# Shaping a minibinder for an NlpC/P60 protein

The target is an NlpC/P60 domain-containing protein from Chitinophagaceae.

Target sequence: MKRLSFLSYGFGFFLLMLASCSGSRKTTNQYETIVVKPADPAPNARAETKLMAKYAAWLKVSPDSLSNVVLYAFIDKWLKTPYKYGGIDEKGIDCSGFIQRLLNDVYNIQVPRTSAQQFFTKNVEAFHDKTYFSEGDLVFFCTVPGNPISHVGMYLKNRYFINASTSSGVSLANLDDPYWKKRFVAAGRVRIVNKPAATNKNQHQTKSARQ

Starting binder sequence: MSKEKLKLAEKIAKDFGLRLIEKDGKFRVRIYIDEDDSEDEVNKGQKRLDEKLKHMSFEMMEVLLDVIREDN

Computed backbone of the complex, before any changes:
Amino acid sequence: MKRLSFLSYGFGFFLLMLASCSGSRKTTNQYETIVVKPADPAPNARAETKLMAKYAAWLKVSPDSLSNVVLYAFIDKWLKTPYKYGGIDEKGIDCSGFIQRLLNDVYNIQVPRTSAQQFFTKNVEAFHDKTYFSEGDLVFFCTVPGNPISHVGMYLKNRYFINASTSSGVSLANLDDPYWKKRFVAAGRVRIVNKPAATNKNQHQTKSARQ
Amino acid sequence: MSKEKLKLAEKIAKDFGLRLIEKDGKFRVRIYIDEDDSEDEVNKGQKRLDEKLKHMSFEMMEVLLDVIREDN
């Protein structure tokens, strides 16, 4: 069912209109009424719709703009988990431990334990341009004097990010909040590091001596 | 940005196994990965970087951060 985004592409035609059909349930247009006439969605589909509507409201965006159900289900499970320095589980988790768990469980990406290591990990390309934020980008902050990269969260949408903070545990926060704005250091684009294609094996055997 | 600042940042990046990448008039920083590197080679490079990061001073970090903050 991870092809719902594919279906949204295949439905770019018509289901662009489905979000706009909020005004009339008693339509006499048999062609469009049959196509859009609701049936009760399956139980998982209703739960997913309710979940995404909840986070869309909290992020102040249209539900149609959120599509990563696995991400928001993960966030919802972890929400309000208390902060614990060095914590790694539901009894308490710290900022980089939360990001490490999130990237592993949602994206199948393994990153190092600390926020500074995460900033420089192979899967992250660090940048500062605030116009480039996308869902899944890491956001890094200086929250401890003398430690330039001492906090990390994940960007979602509309300037909101998810993090484990000392004051609120796992919670949503906003980049325009004066506390976070003052402390923002840089962002990191998360990437999968792909293997080279194995098209010429004879030439690749000569790199075995490289560190 | 001054030429001296960029040259210093490039030296720091190289010393740590990082590279500066220019994109859309701004710099980014990431680990250096050779196009022909295997997954094992990339992982070894990551381990070397993690160990070297213990020796990155606040000032070195700020030089890198200043470069990625500035327009080209």

All structures here, and the effect of every change, are inferred from computational predictions rather than measured.

## Helix 2 and the neighbouring strands

Problem: Q46, in binder helix 2, rests against target T121 and hydrogen-bonds to it and to the backbone of target K122. What does Q46→N do?

Solution: It is predicted to weaken binding, so the starting design remains the incumbent, the best so far. N46 only grazes those residues, the binder shifts, and a backbone hydrogen bond between binder V29 and target A126 is lost. The shorter amide probably cannot span the gap.

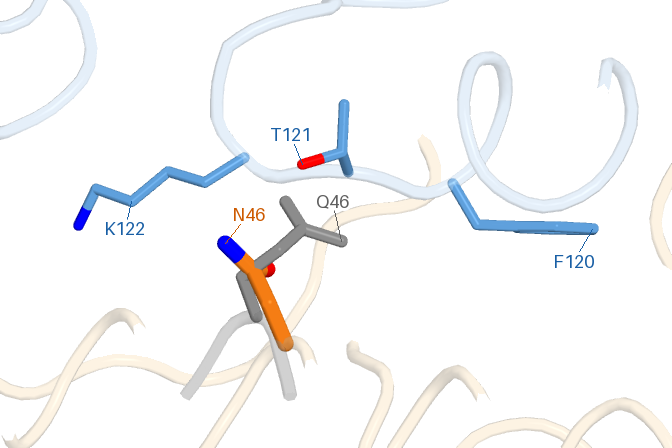
Q46→N near target F120, T121 and K122, with the old side chain gray, the new one orange and target residues blue. Only one of the repeated predictions is pictured each time, with dashes for its possible hydrogen bonds; a bond that most other predictions lack is treated as absent in the text.

Problem: Binder loop residue I33 lies at the edge of contact with target V193. How does I33→F fare?

Solution: The mutant is predicted to be neutral, and the incumbent stays. The ring settles against V193, but salt bridges elsewhere are both gained and lost, with no evident net benefit.

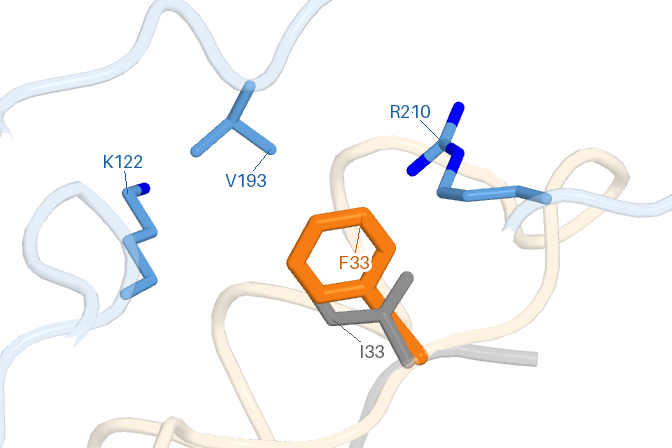
I33→F near target K122, V193 and R210, with the old binder laid onto the new pose.

Problem: D50, in binder helix 2, scarcely reaches target P112 and Q117. What follows from D50→M?

Solution: Binding is predicted to strengthen greatly, and this mutant becomes the incumbent. M50 lies against target P112, Q117 and F120. A flexible, nonpolar side chain likely fills this patch better than a short carboxylate, which is costly to remove from water.

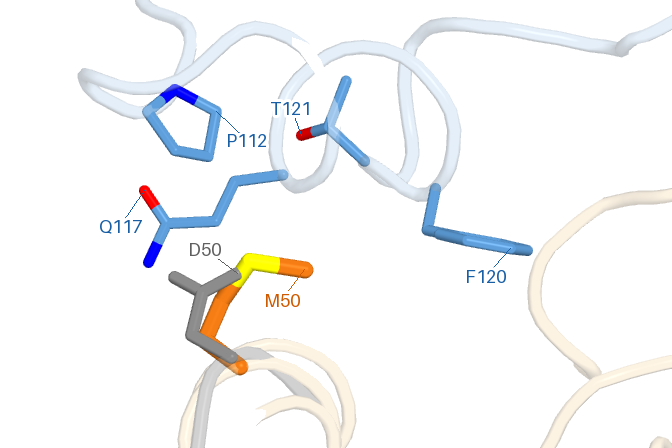
D50→M beside target P112, Q117, F120 and T121.

Problem: L20, in binder strand 1, has no consistent contact with the target. Does L20→S matter?

Solution: It is predicted to be highly deleterious and is dropped. The mutant cannot be placed reliably on the target, so contacts offer no explanation. Leucine may support the binder's own fold in a way that small, polar serine cannot.

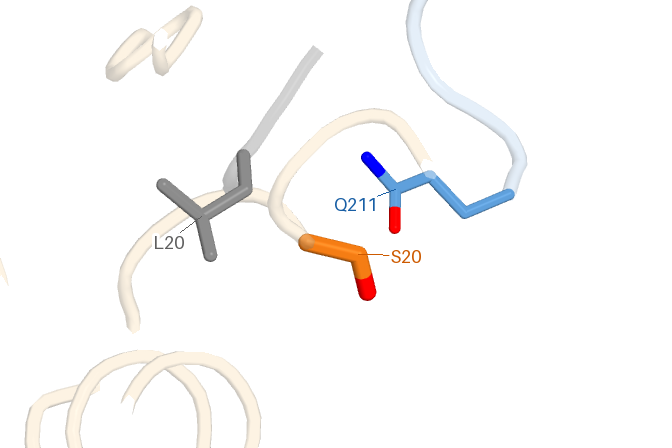
L20→S, laid onto the earlier design's pose, with target Q211.

Problem: R30, in binder strand 2, leans on target E125 and forms a salt bridge with it, close to the like charge of target R191. What happens with R30→L?

Solution: The change is predicted to destabilize the complex severely, so R30 stays. L30 only brushes target V124, E125 and R191. Losing the hold on E125 may outweigh any relief of repulsion.

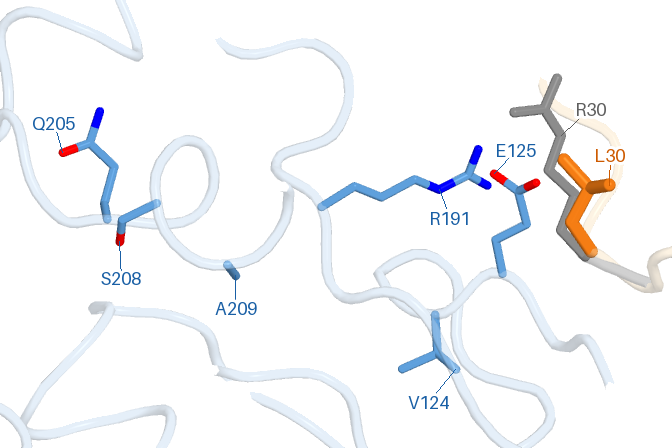
R30→L near target V124, E125 and R191.

## The helices and the loop before helix 2

Problem: In binder helix 3, L65 touches target F119, I149 and V185. What is the effect of L65→V?

Solution: Much weaker binding is predicted, and the incumbent holds. V65 keeps I149 and V185 but loses F119, and the binder moves. Valine is probably too short for this hydrophobic patch, and it also suits helices less well.

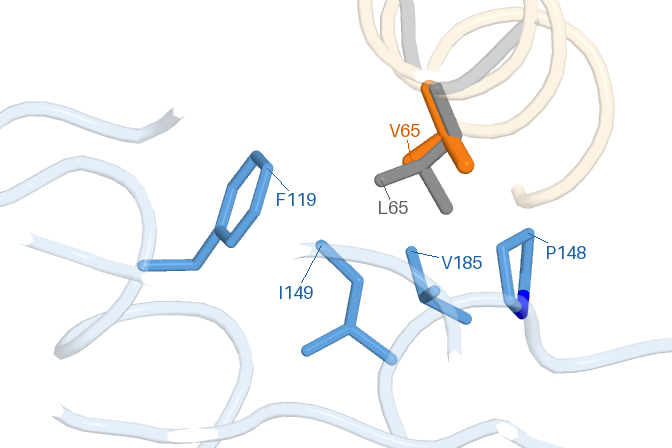
L65→V with target F119, I149 and V185, the old binder laid onto the new pose.

Problem: Binder Q46 sits against target T121 and K122, hydrogen-bonding to the former and to the backbone of the latter. What comes of Q46→E?

Solution: This is predicted to stabilize the complex greatly, and the new incumbent carries both M50 and E46. Glutamate keeps the hydrogen bonds and adds a salt bridge to target K122. The likely advantage is a complementary charge delivered with glutamine's reach.

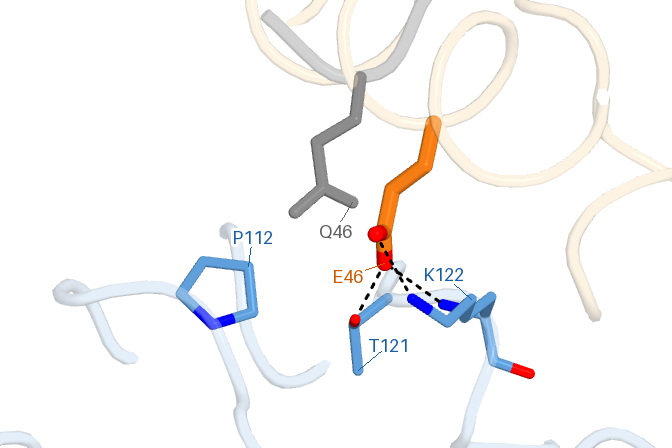
Q46→E beside target P112, T121 and K122.

Problem: Binder S38, in the loop before helix 2, has no lasting target partner. How does S38→T compare?

Solution: The predicted effect is neutral, and S38 is retained. T38 meets target A198, a contact perhaps too small and peripheral to matter.

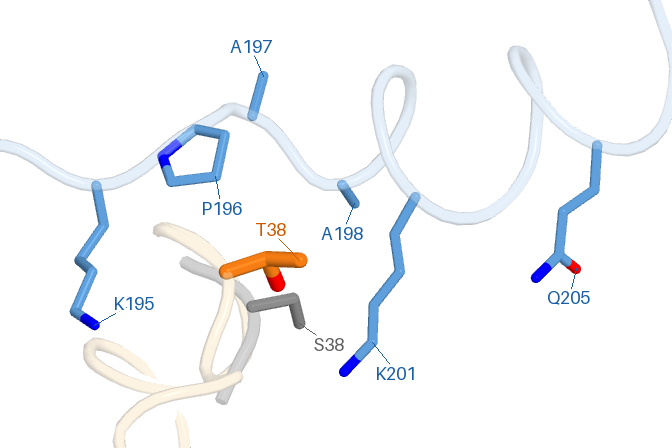
S38→T near target K195, P196, A197 and A198.

Problem: Binder E46 hydrogen-bonds to target T121 and the K122 backbone, and pairs with the charge of K122. What does E46→H bring?

Solution: It is predicted to weaken binding sharply, so E46 stays. H46 preserves the hydrogen bonds but not the salt bridge; the binder shifts, and its R30 loses the bridge to target E125. Together, the changes at 46 suggest that both reach and negative charge count.

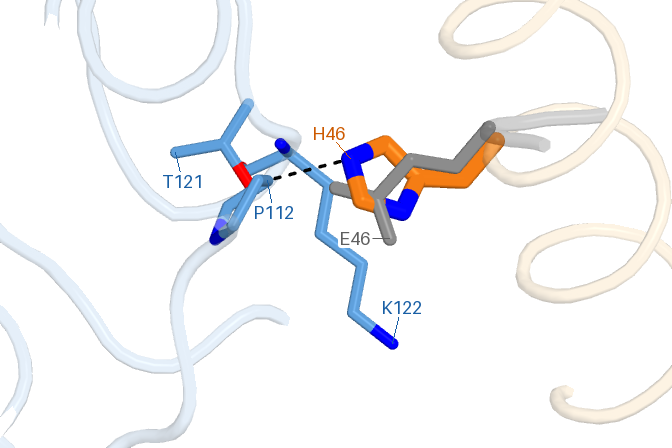
E46→H beside target P112, T121 and K122.

## Helix 3 and the edge of strand 2

Problem: M61, in binder helix 3, contacts target F120, P148 and I149. What results from M61→V?

Solution: Predicted binding is about the same, and the incumbent is kept. V61 still meets P148 and I149 but gives up F120. Binder M50 now reaches that ring, which may compensate.

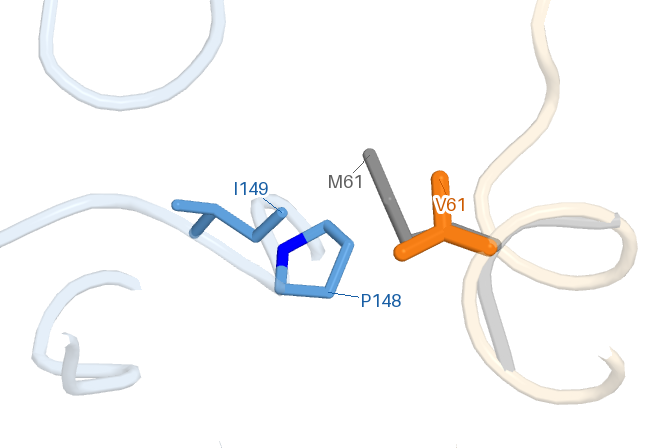
M61→V with target P148 and I149, the old binder laid onto the new pose.

Problem: V29, in binder strand 2, makes a backbone-to-backbone hydrogen bond with target A126. How does the complex respond to V29→Y?

Solution: Strong destabilization is predicted, and the mutant is set aside. The hydrogen bond survives, but the binder sits differently. The contacts do not explain the size of the loss; perhaps the bulky ring does not fit the earlier arrangement.

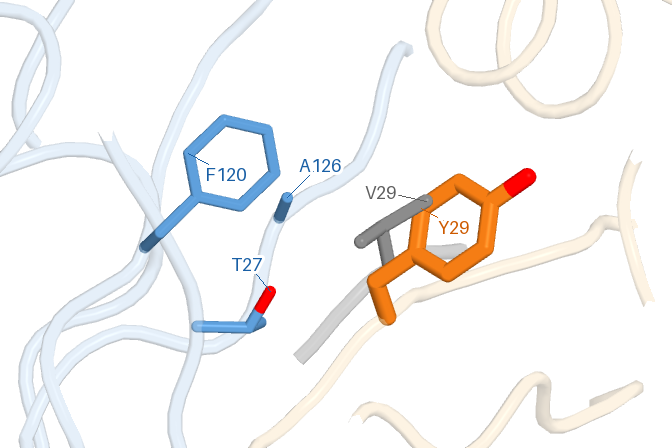
V29→Y near target T27, F120 and A126.

Problem: F58, in binder helix 3, lies against target loop residues G146 and P148. What should we expect of F58→Y?

Solution: The change is predicted to be neutral and is not adopted. Y58 keeps those contacts and hydrogen-bonds to target N147, while binder M61 loses target F120 and I149. The gain and the losses may cancel.

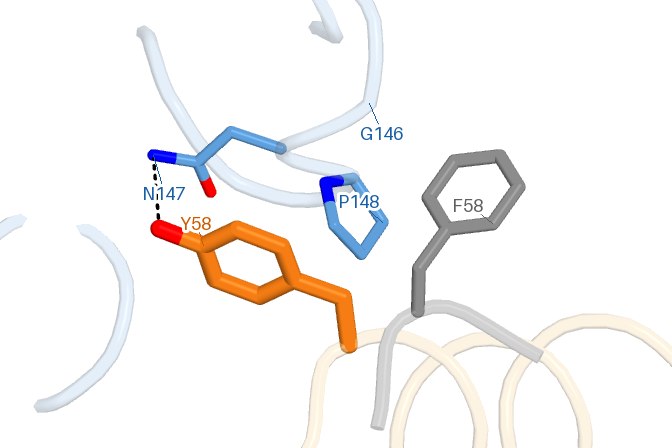
F58→Y against target G146, N147 and P148.

Problem: Binder R30 now touches target Y31 as well as bridging to target E125, still near target R191. How does R30→I turn out?

Solution: It is predicted to leave binding essentially unchanged, and R30 remains. I30 stays against E125, and binder K23 takes up a salt bridge with it. Isoleucine's liking for strands and this continued hold on E125 may explain the contrast with leucine, although that mutant came from an earlier incumbent.

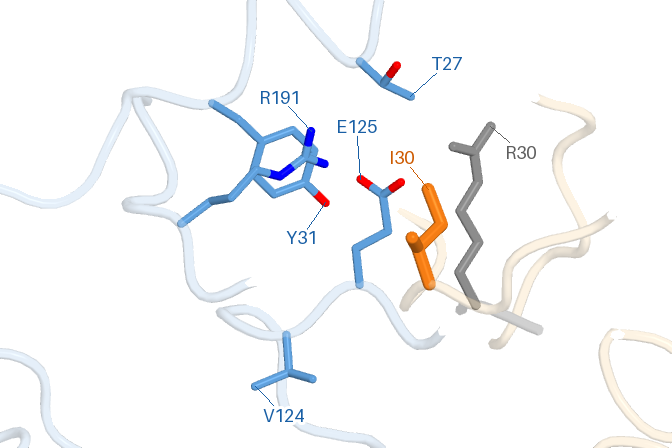
R30→I near target Y31, V124, E125 and R191.

## The helix surfaces and the loop after strand 2

Problem: L53, in binder helix 2, rests on target Q117 and F120. What does L53→K do?

Solution: The mutant is predicted to be strongly deleterious and is discarded. K53 touches the same residues, but binder M50, M61 and L64 lose contact with target P112, I149 and F120, respectively. A charge probably disturbs this largely nonpolar cluster.

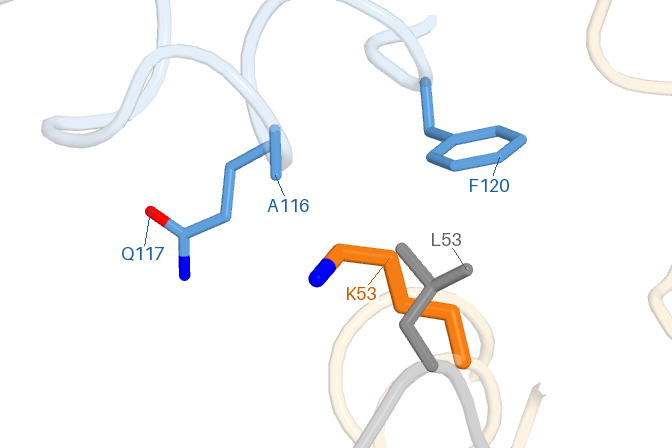
L53→K beside target A116, Q117 and F120.

Problem: Binder loop residue D34 just skims target Q30. What is the result of D34→L?

Solution: Binding is predicted to weaken, so D34 stays. L34 makes a backbone hydrogen bond to target K195 and touches target A209. These gains do not account for the outcome; aspartate may simply suit this loop better.

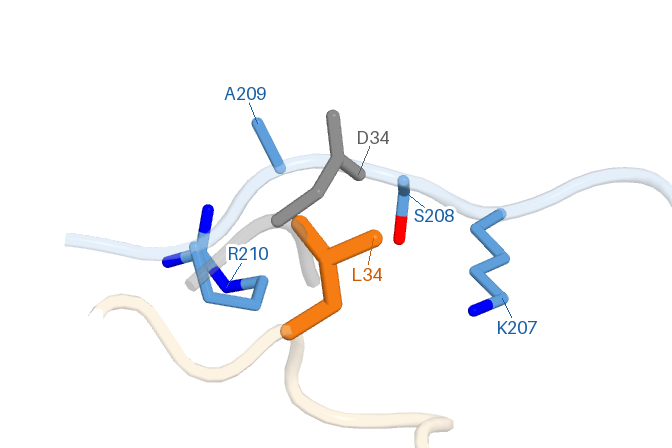
D34→L near target K207, S208, A209 and R210.

Problem: E62, in binder helix 3, makes only glancing contact with target P148. Where does E62→L lead?

Solution: A neutral effect is predicted, leaving the incumbent in place. L62 rests on P148, but binder M61 parts from target F120, possibly an even trade.

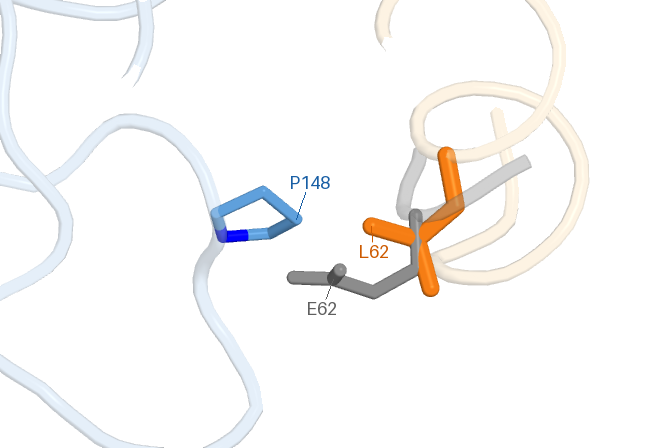
E62→L beside target P148.

Problem: R69, in binder helix 3, lies against target H128. What happens with R69→P?

Solution: It is predicted to destabilize the complex greatly and is rejected. P69 hardly reaches H128, the binder shifts, and the backbone bond between binder V29 and target A126 disappears. Proline lacks a backbone amide hydrogen and probably distorts the helix, so this says little about whether arginine itself is needed.

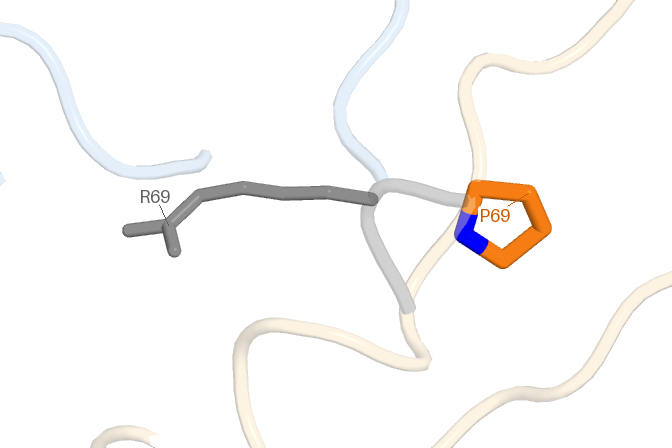
R69→P, the old binder laid onto the new pose, with no target residue close enough to draw.

Problem: Binder loop residue E35 is marginally in touch with target Q30. What does the charge reversal E35→R do?

Solution: It is predicted to be neutral and is not carried forward. R35 gains a backbone hydrogen bond to target K195, and the side chain's charge seems to matter little here.

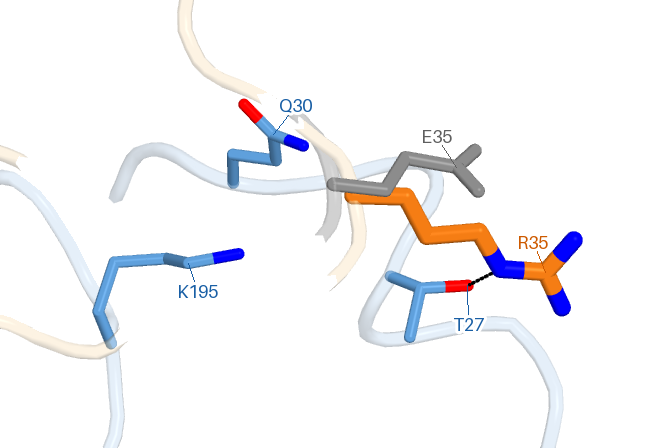
E35→R near target T27, Q30 and K195.

## The whole interface

The best design combines D50→M and Q46→E. It is predicted to bind far more strongly than the start, and its interface is modelled with confidence.

Final binder sequence: MSKEKLKLAEKIAKDFGLRLIEKDGKFRVRIYIDEDDSEDEVNKGEKRLMEKLKHMSFEMMEVLLDVIREDN

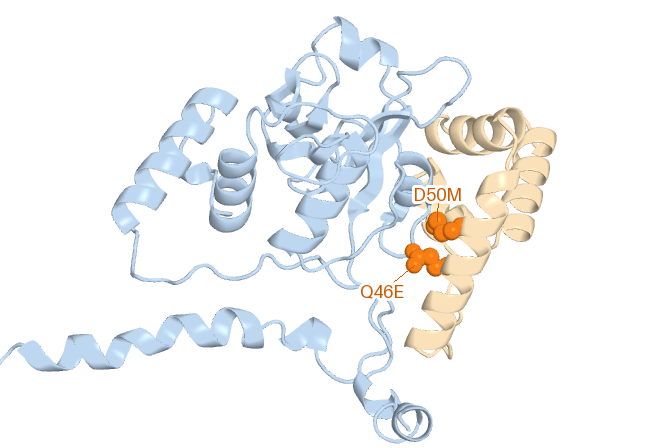
The final complex, with the target pale blue, the binder pale orange and the side chains that differ from the start as orange spheres.

The predictions favor glutamate at binder position 46, long enough to hydrogen-bond at target T121 and K122 and charged to pair with the lysine. At 50 they favor nonpolar methionine, against target P112, Q117 and T121. Leucine is preferred at 53, within the hydrophobic cluster around target F120, and at 65, where it reaches target F119 and V185.

Along binder strand 2, they favor compact valine at 29, whose backbone pairs with target A126, and a residue at 30 that stays against target E125, as arginine and isoleucine do. Binder positions 33, 35, 38, 58, 61 and 62 tolerate the changes tried, but extra contacts there bring no predicted gain.

The changes to avoid are shorter side chains at binder 46 or 65, histidine at 46, lysine at 53, a bulky ring at 29, leucine at 30 or 34, and proline at 69. The predictions also favor keeping binder L20, which seems to support the interface without steadily touching the target.